Researcher: The target is a CFEM domain-containing extracellular membrane protein from Pleosporineae.

Target sequence: MHITLNLAAALSLLATLSFAQTYQECTATVARSDDCAAVINANACYNKFRWNAQTLTCIDGTDNVAKQKKVCACCSCVGKVMCDWATKQKFC

Starting minibinder: SEEEERRRLEAKARRLLEFIDYMERRHGVDKELFRPIIEELERIARGDREVDVDEDLIEELASLIKAILLRIPGIPEEDFERLRRALQ

A model of the two together, with the target as the first chain:
């Protein structure tokens, strides 16, 4: 019976956020988005695929906050290391 | 051992290079889409000790390969599984 459906749905949303580590999964929709394309296309500029403050200089954006949001939205398509770095930097 | 782990990661780099070659042959995927990734994988595969290789670096390169492929329409799921197997 789904008497607790609204409560279970709320708990599932909270648990999902906790387990998902605040990143979007890298789906085709995410990878094709304009924001994520800017991050993926910057891969040639990355310093041997090690993420640091210089990485933002490779990403198109009007200012650092705009670039940070793109990194946060796209990090799962680059990988766990990028996501961990973005989280450590508080972009997410 | 450190040397066995290094050889294991170098083998993964070679398998990722083989996978990119396979995608070019099977689907006509332009290898230039992966050029910086290919260059890093080649450095790893030939044992360049200036590359500080670890599992995270290999996973990052594989994630980028997958992300680039996800932007190409028509890549079948079996090829994404082939990419996953290259990391085994």
């Amino acid at each position: 019976m789904h008497i607790t459906l609204n409560l279970a749905a709320a708990l599932s949303l909270l648990a999902t956020l906790s387990f998902a580590q605040t990143y979007q999964e890298c789906t085709a929709t995410v990878a094709r988005s304009d924001d994520c394309a800017a991050v993926i296309n910057a891969n040639a500029c990355y310093n041997k695929f090690r993420w640091n403050a210089q990485t933002l200089t490779c990403i198109d954006g009007t200012d650092n906050v705009a670039k940070q949001k793109k990194v946060c939205a796209c990090c799962s398509c680059v990988g766990k290391v990028m996501c961990d770095w973005a989280t450590k930097q508080k972009f997410c | 051992s450190e040397e066995e782990e290094r050889r294991r990661l170098e083998a993964k780099a070679r398998r990722l290079l083989e996978f990119i070659d396979y995608m070019e042959r099977r689907h006509g995927v332009d290898k230039e889409l992966f050029r910086p990734i290919i260059e890093e994988l080649e450095r790893i595969a030939r044992g360049d000790r200036e590359v500080d290789v670890d599992e995270d670096l290999i996973e990052e390169l594989a994630s980028l390969i997958k992300a680039i492929l996800l932007r190409i329409p028509g890549i079948p799921e079996e090829d994404f599984e082939r990419l996953r197997r290259a990391l085994q």

Modeller: Every structure and every effect on binding here is computed, not measured.

Researcher: Is binding better after E60F in the binder, or not?

Modeller: Not. It's predicted to be far worse. Glu60, on the binder's third helix, hydrogen-bonds to the target's Trp51 and the backbone of Val81. Phenylalanine lies against both but cannot make those bonds, which may be the cost. The binder also loses its contacts with target Phe49 from the second helix, and a backbone bond to Arg50.

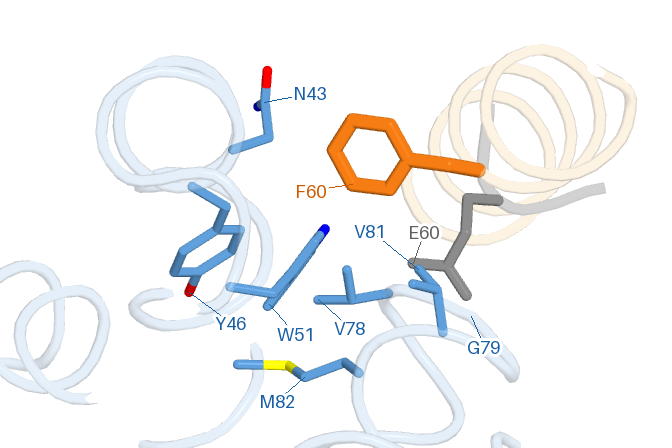
E60F near target Tyr46, Trp51, Val78 and Val81, with the old side chain gray, the new one orange and target residues blue. In every panel, a dashed line is a polar contact in that particular model; a bond that most other predictions lack is treated as absent in the text.

Researcher: Were the binder to carry A67L and I68T, how would it fare?

Modeller: Likely far worse than the starting design, with no reliable placement on the target. In the third helix, Ala67 nestles against target Ile40 and Cys77, while Ile68 grazes Ile40 and Asn43. Leucine may crowd the site and threonine offers less nonpolar surface, but their effects can't be separated.

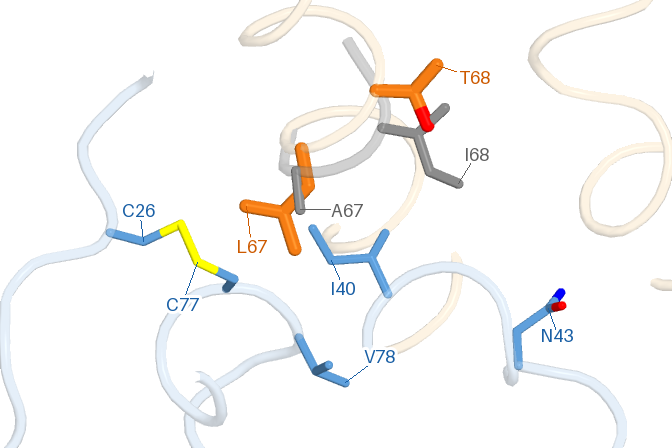
A67L and I68T near target Ile40, Asn43 and Cys77.

Researcher: Is a mutant with I37A, L61V and R71G likely to gain or lose affinity?

Modeller: Likely to lose a great deal, and no clear bound arrangement emerges. The binder's Ile37 and Leu61 rest on target Phe49, and its Arg71 lies across Ala31, Arg32 and Ala37. All three swaps remove side-chain surface, and glycine may also loosen the helix.

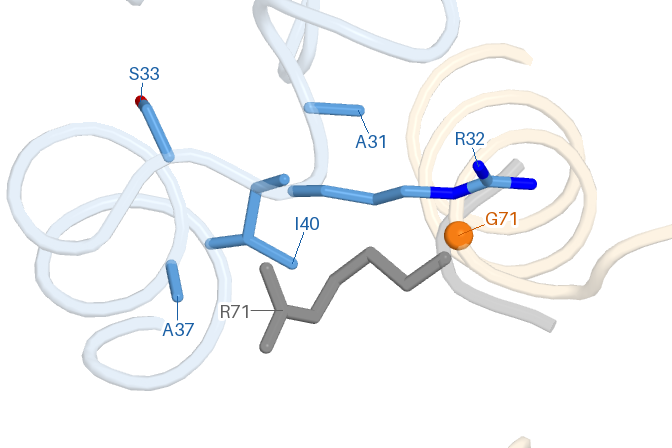
R71G near target Ala31, Arg32 and Ala37.

Researcher: Does S63A improve binding?

Modeller: No, the prediction is worse. Serine and alanine both touch target Val78 from the third helix, but the binder's Glu60 loses its hydrogen bond to target Trp51. The effect may therefore be indirect.

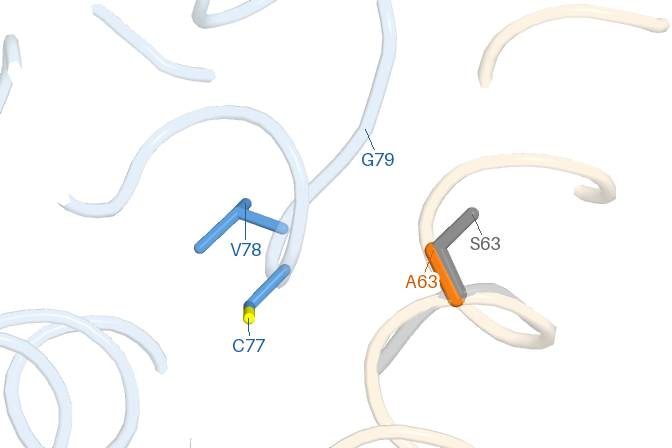
S63A beside target Cys77, Val78 and Gly79.

Researcher: How would the binder fare with A67W?

Modeller: Likely far worse, with no convincing docked structure. Alanine's single methyl group fits against target Ile40 and Cys77, where an indole ring probably has no room. That suggests the helix needs to sit close here, and agrees with the leucine mutant.

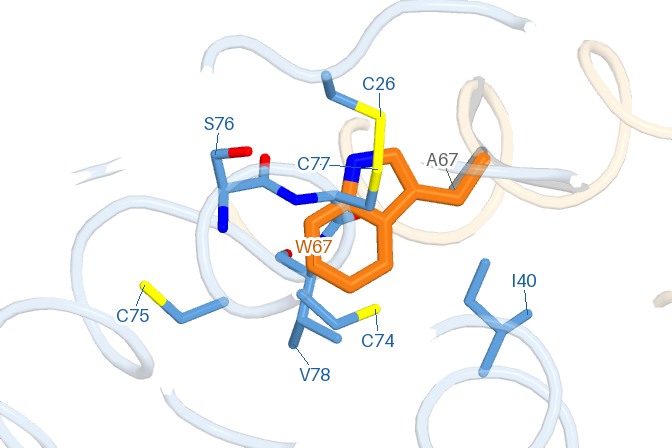
A67W laid onto the earlier design's pose, near target Ile40 and Cys77.

Researcher: Would E60Y, L70W and R71Y together gain or lose affinity?

Modeller: They are expected to lose heavily, and the binder finds no settled position. Besides replacing Glu60, they put large rings where Leu70 meets target Cys26, Ala28 and Ala31, and where Arg71 bonds to Ala31's backbone. Crowding is plausible, though no one swap can be blamed.

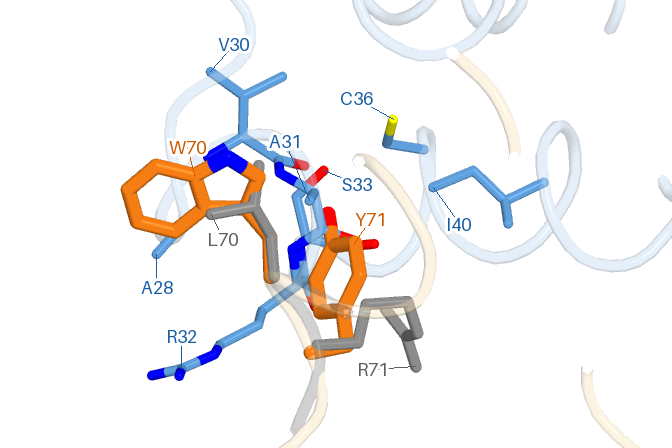
R71Y and L70W laid onto the earlier design's pose, near target Ala28, Ala31 and Arg32.

Researcher: Is binding better after E5R and P73E?

Modeller: Better, yes, as predicted, so this becomes the current lead. Pro73, in the loop after the third helix, only brushes target Arg32, whereas glutamate forms a salt bridge with it. Position 5, in the first helix, has no lasting target contact either way. The charge pair is the likelier cause, though it isn't tested alone. Meanwhile the binder's Ile37 and Glu40 leave target Phe49, and Glu60 loses its bond to Trp51, so those contacts seem dispensable here.

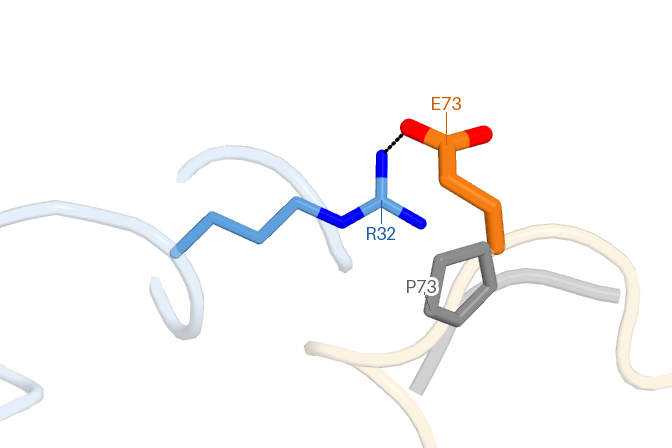
P73E beside target Arg32.

Researcher: How would E60V with L64F compare with the current lead?

Modeller: Likely worse. The binder's Val60 keeps touching target Trp51 and trades Val78 for Val81. Phe64 retains leucine's contacts with target Ile40, Asn43 and Val78 and adds Tyr46. The contacts don't explain the decline, though valine is a poorer helix former than glutamate.

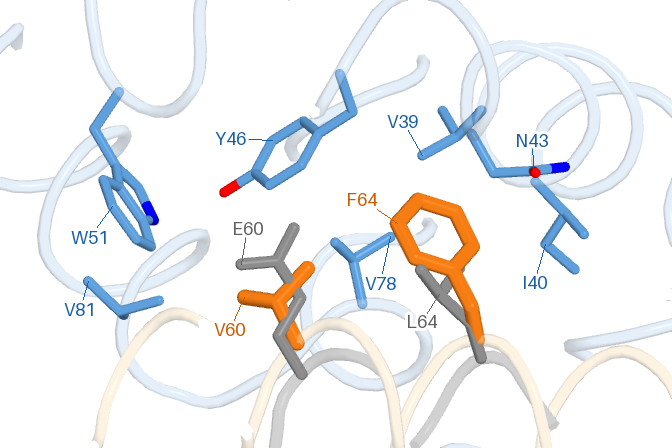
L64F and E60V among target Ile40, Asn43, Tyr46, Trp51, Val78 and Val81.

Researcher: Are E40P, D56S and E60N likely to raise or lower affinity?

Modeller: Likely to lower it. The binder's Ser56 gives up aspartate's contact with target Val81. Asn60 reaches Val81 and bonds to Val78's backbone, but leaves Trp51. Pro40 loses glutamate's faint contact with target Asn47 and may distort the second helix, where Pro36 comes away from target Ala44.

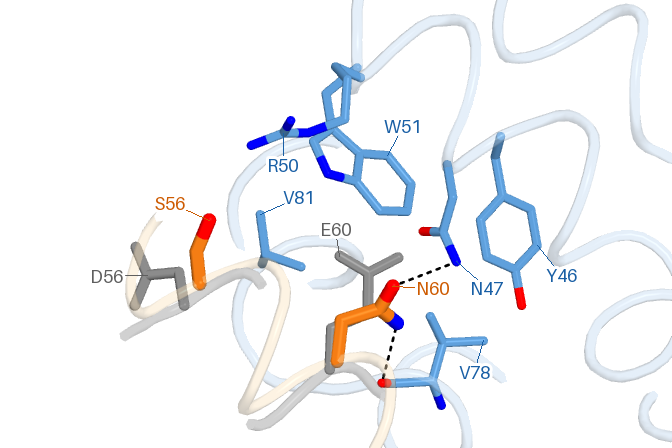
E60N and D56S near target Arg50, Trp51, Val78 and Val81.

Researcher: Do P36L and D56N make binding better?

Modeller: No, it's modelled as far worse. The binder's Leu36 still meets target Ala44, Asn56 still meets Val81, and contacts with target Phe49 even appear, so the contacts give no explanation. Removing the proline could alter the second helix, and Asn56 gives up a negative charge near target Arg50.

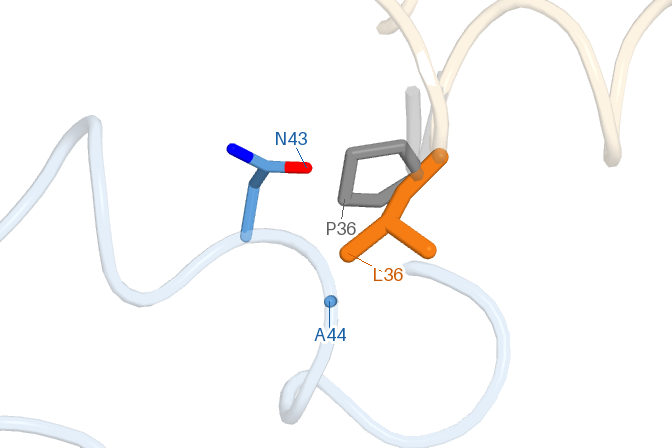
P36L beside target Asn43 and Ala44.

Researcher: Were the current lead to carry L64T, how would it fare?

Modeller: Likely on par, so the current lead stays. The binder's Leu64 sits against target Ile40, Asn43 and Val78, while the smaller, more polar threonine only skims them and Cys77. Central as this position is, close packing there appears not to be essential.

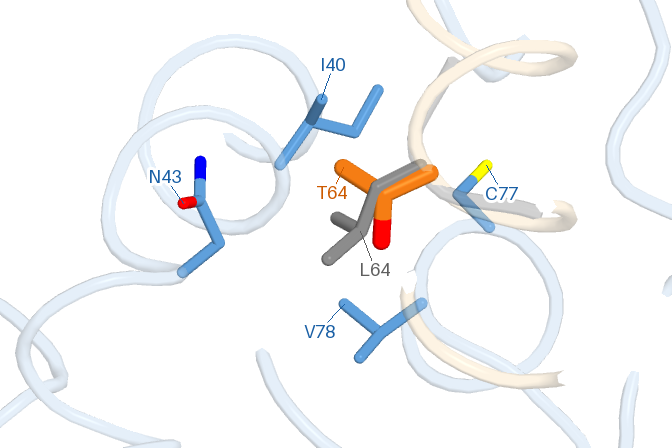
L64T facing target Ile40, Asn43, Cys77 and Val78.

Researcher: Is affinity likely to rise or fall with E40H, E60Y and S63M?

Modeller: Likely to fall. The binder's His40 and Tyr60 both hydrogen-bond to target Asn47, Tyr60 also bonds to Asn43's backbone, and Met63 settles on Gly79. Its Asp56, however, loses target Val81. The larger side chains may shift the helix, and extra hydrogen bonds evidently guarantee nothing.

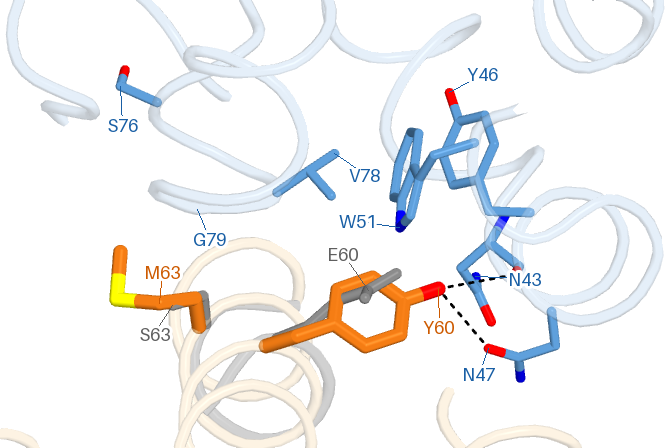
E60Y and S63M near target Asn43, Asn47, Trp51 and Gly79.

Researcher: Is binding better after L57I and E73A, or not?

Modeller: Not. The prediction is far worse, with no dependable picture of the complex. Alanine at binder position 73 cannot form the salt bridge to target Arg32, which fits that pair being useful. But Leu57, which just grazes target Arg50, becomes a beta-branched residue less suited to a helix, so either swap could matter.

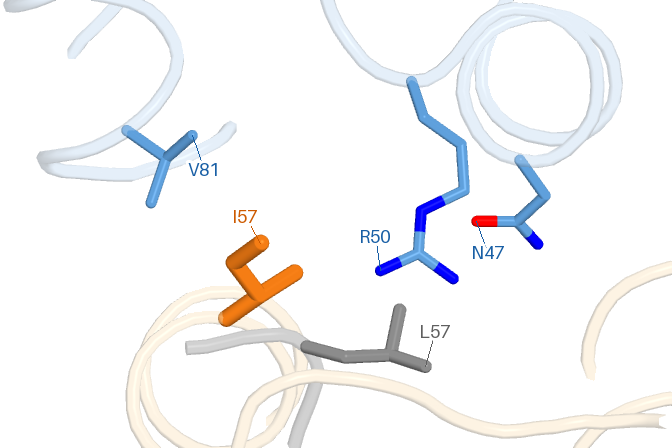
L57I laid onto the earlier design's pose, near target Asn47, Arg50 and Val81.

Researcher: How would a mutant with L57Y and L70F fare?

Modeller: Likely far worse than the current lead. The binder's Tyr57 lies more fully on target Arg50. Phe70 keeps leucine's contacts with target Cys26, Ala28 and Ala31 and the backbone bond to Arg32, and adds Thr27. More contact comes with a poorer result, perhaps because one of the rings fits awkwardly.

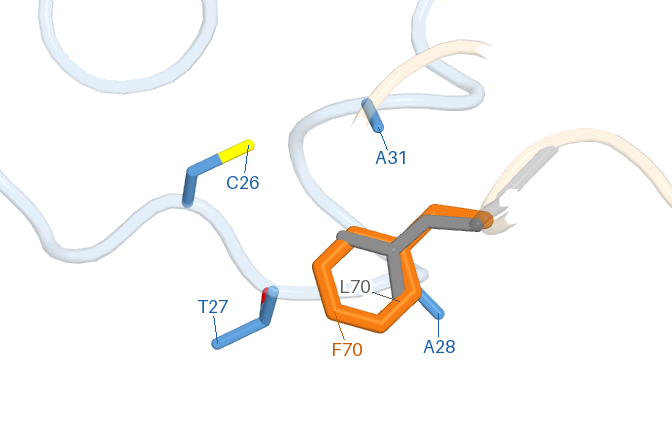
L70F against target Cys26, Thr27, Ala28 and Ala31.

Researcher: Would L70I alone gain or lose affinity?

Modeller: It's expected to lose a lot. Isoleucine keeps target Ala28, Ala31 and the backbone bond to Arg32, but no longer reaches Cys26. It is the same size as leucine and branches closer to the backbone, so this patch seems to select for shape as well as hydrophobicity.

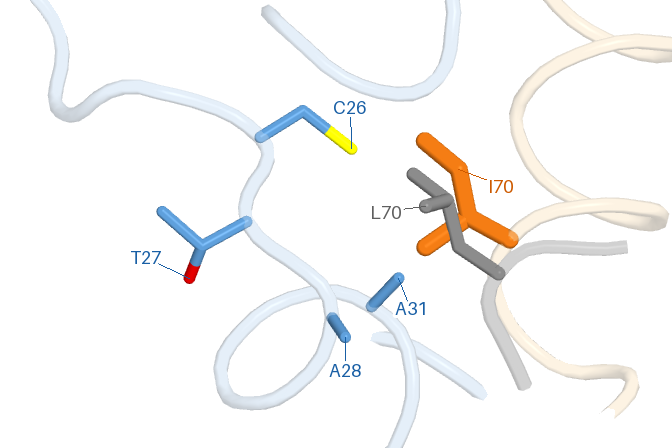
L70I against target Cys26, Thr27, Ala28 and Ala31.

Researcher: Is binding better with E40L?

Modeller: Yes, it's predicted to be better, and this mutant becomes the current lead. The binder's Glu40 hardly reaches target Asn47, whereas leucine packs against it, probably because an uncharged side chain is easier to bury. The binder's Glu60 now hydrogen-bonds to Asn47 too, while Asp54 forms a salt bridge with target Arg50 and Leu57 rests against that arginine.

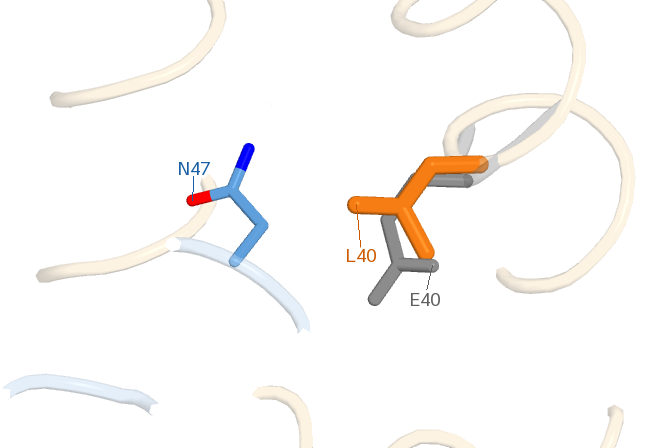
E40L beside target Asn47.

Researcher: How would L61P with I68M fare against the current lead?

Modeller: Likely far worse. The binder's Met68 touches target Ile40 as isoleucine does, and Pro61 meets Phe49 where leucine only brushed Asn47. But the binder's Leu40 leaves target Asn47, and Asp52 and Asp54 lose their bonds to Arg50. A proline disrupting the third helix is a plausible cause.

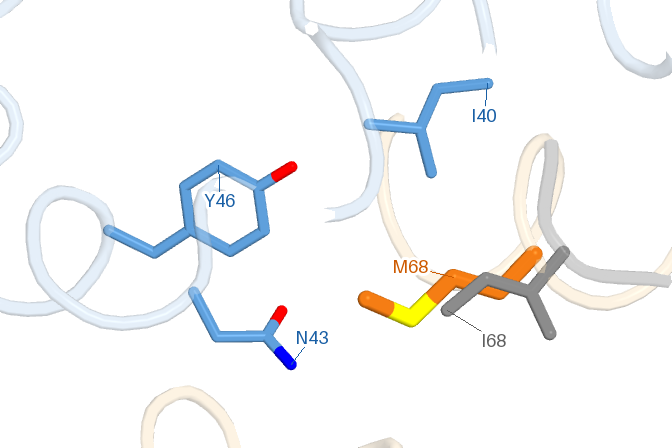
I68M near target Ile40, Asn43 and Tyr46.

Researcher: Are I68V and L70F likely to gain or lose affinity?

Modeller: Likely to lose a great deal. The binder's shorter Val68 scarcely reaches target Ile40, Phe70 again adds Thr27, and Glu60 trades its bond to target Asn47 for one to Trp51. Both mutants containing Phe70 do badly, which casts suspicion on the ring without isolating it.

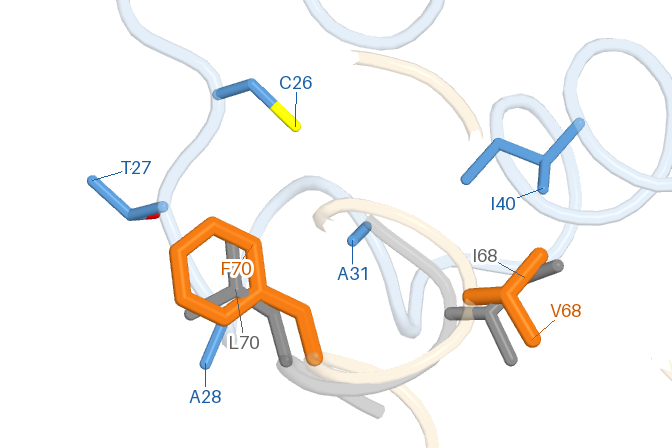
L70F and I68V near target Cys26, Thr27, Ala28, Ala31 and Ile40.

Researcher: Is binding better after L40M, E60Q and R71M, or not?

Modeller: Better, yes, in the prediction, and all three are kept. The binder's Met40 stays on target Asn47. Gln60 hydrogen-bonds to both Asn47 and Trp51, as suits an amide that can donate and accept. Met71 gives up arginine's bonds to the target backbone at Ala31 and Arg32, but covers nonpolar Ala31, Ala37 and Ile40 and removes a positive charge near Arg32. The binder's Glu59 also gains a bond to target Lys80's backbone, while Leu57 leaves Arg50. No single swap can take the credit.

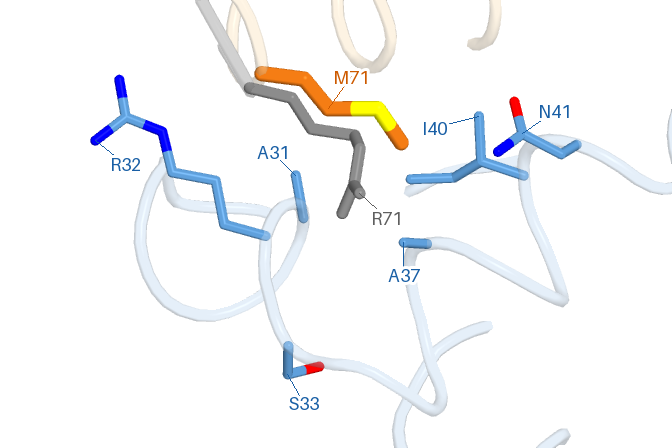
R71M near target Ala31, Arg32, Ala37 and Ile40.

Researcher: Which design is best overall?

Modeller: That one, which is predicted to bind far better than the start, with a confidently modelled interface. It carries E5R, E40M, E60Q, R71M and P73E.

Final sequence: SEEERRRRLEAKARRLLEFIDYMERRHGVDKELFRPIIEMLERIARGDREVDVDEDLIEQLASLIKAILLMIEGIPEEDFERLRRALQ

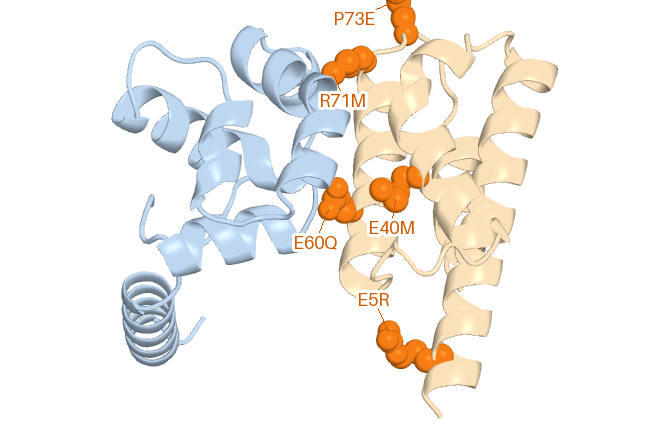
The whole final complex, with the target pale blue, the binder pale orange and side chains that differ from the start as orange spheres.

Researcher: What does this target want from a binder?

Modeller: The predictions favor a closely fitted third helix. That means a small Ala67 against target Ile40 and Cys77, Ile68 beside it, Leu70 on the patch around target Cys26 and Ala28, and a flexible, nonpolar Met71 over Ala31, Ala37 and Ile40. Binder position 64 tolerates threonine as well as leucine.

At binder position 60, they favor a polar side chain long enough to bond with target Asn47 and Trp51, glutamine in the best design. Position 40 does well with leucine or methionine against Asn47. The binder's Pro36, Asp56 and Ser63 are best retained. An acidic residue at 73 also looks helpful, though its salt bridge to target Arg32 isn't among the final design's main contacts.

They disfavor bulk at binder position 67, isoleucine at 70 and phenylalanine at 60. With less certainty, since these come with other swaps, they also disfavor rings at 70 and new prolines within the helices.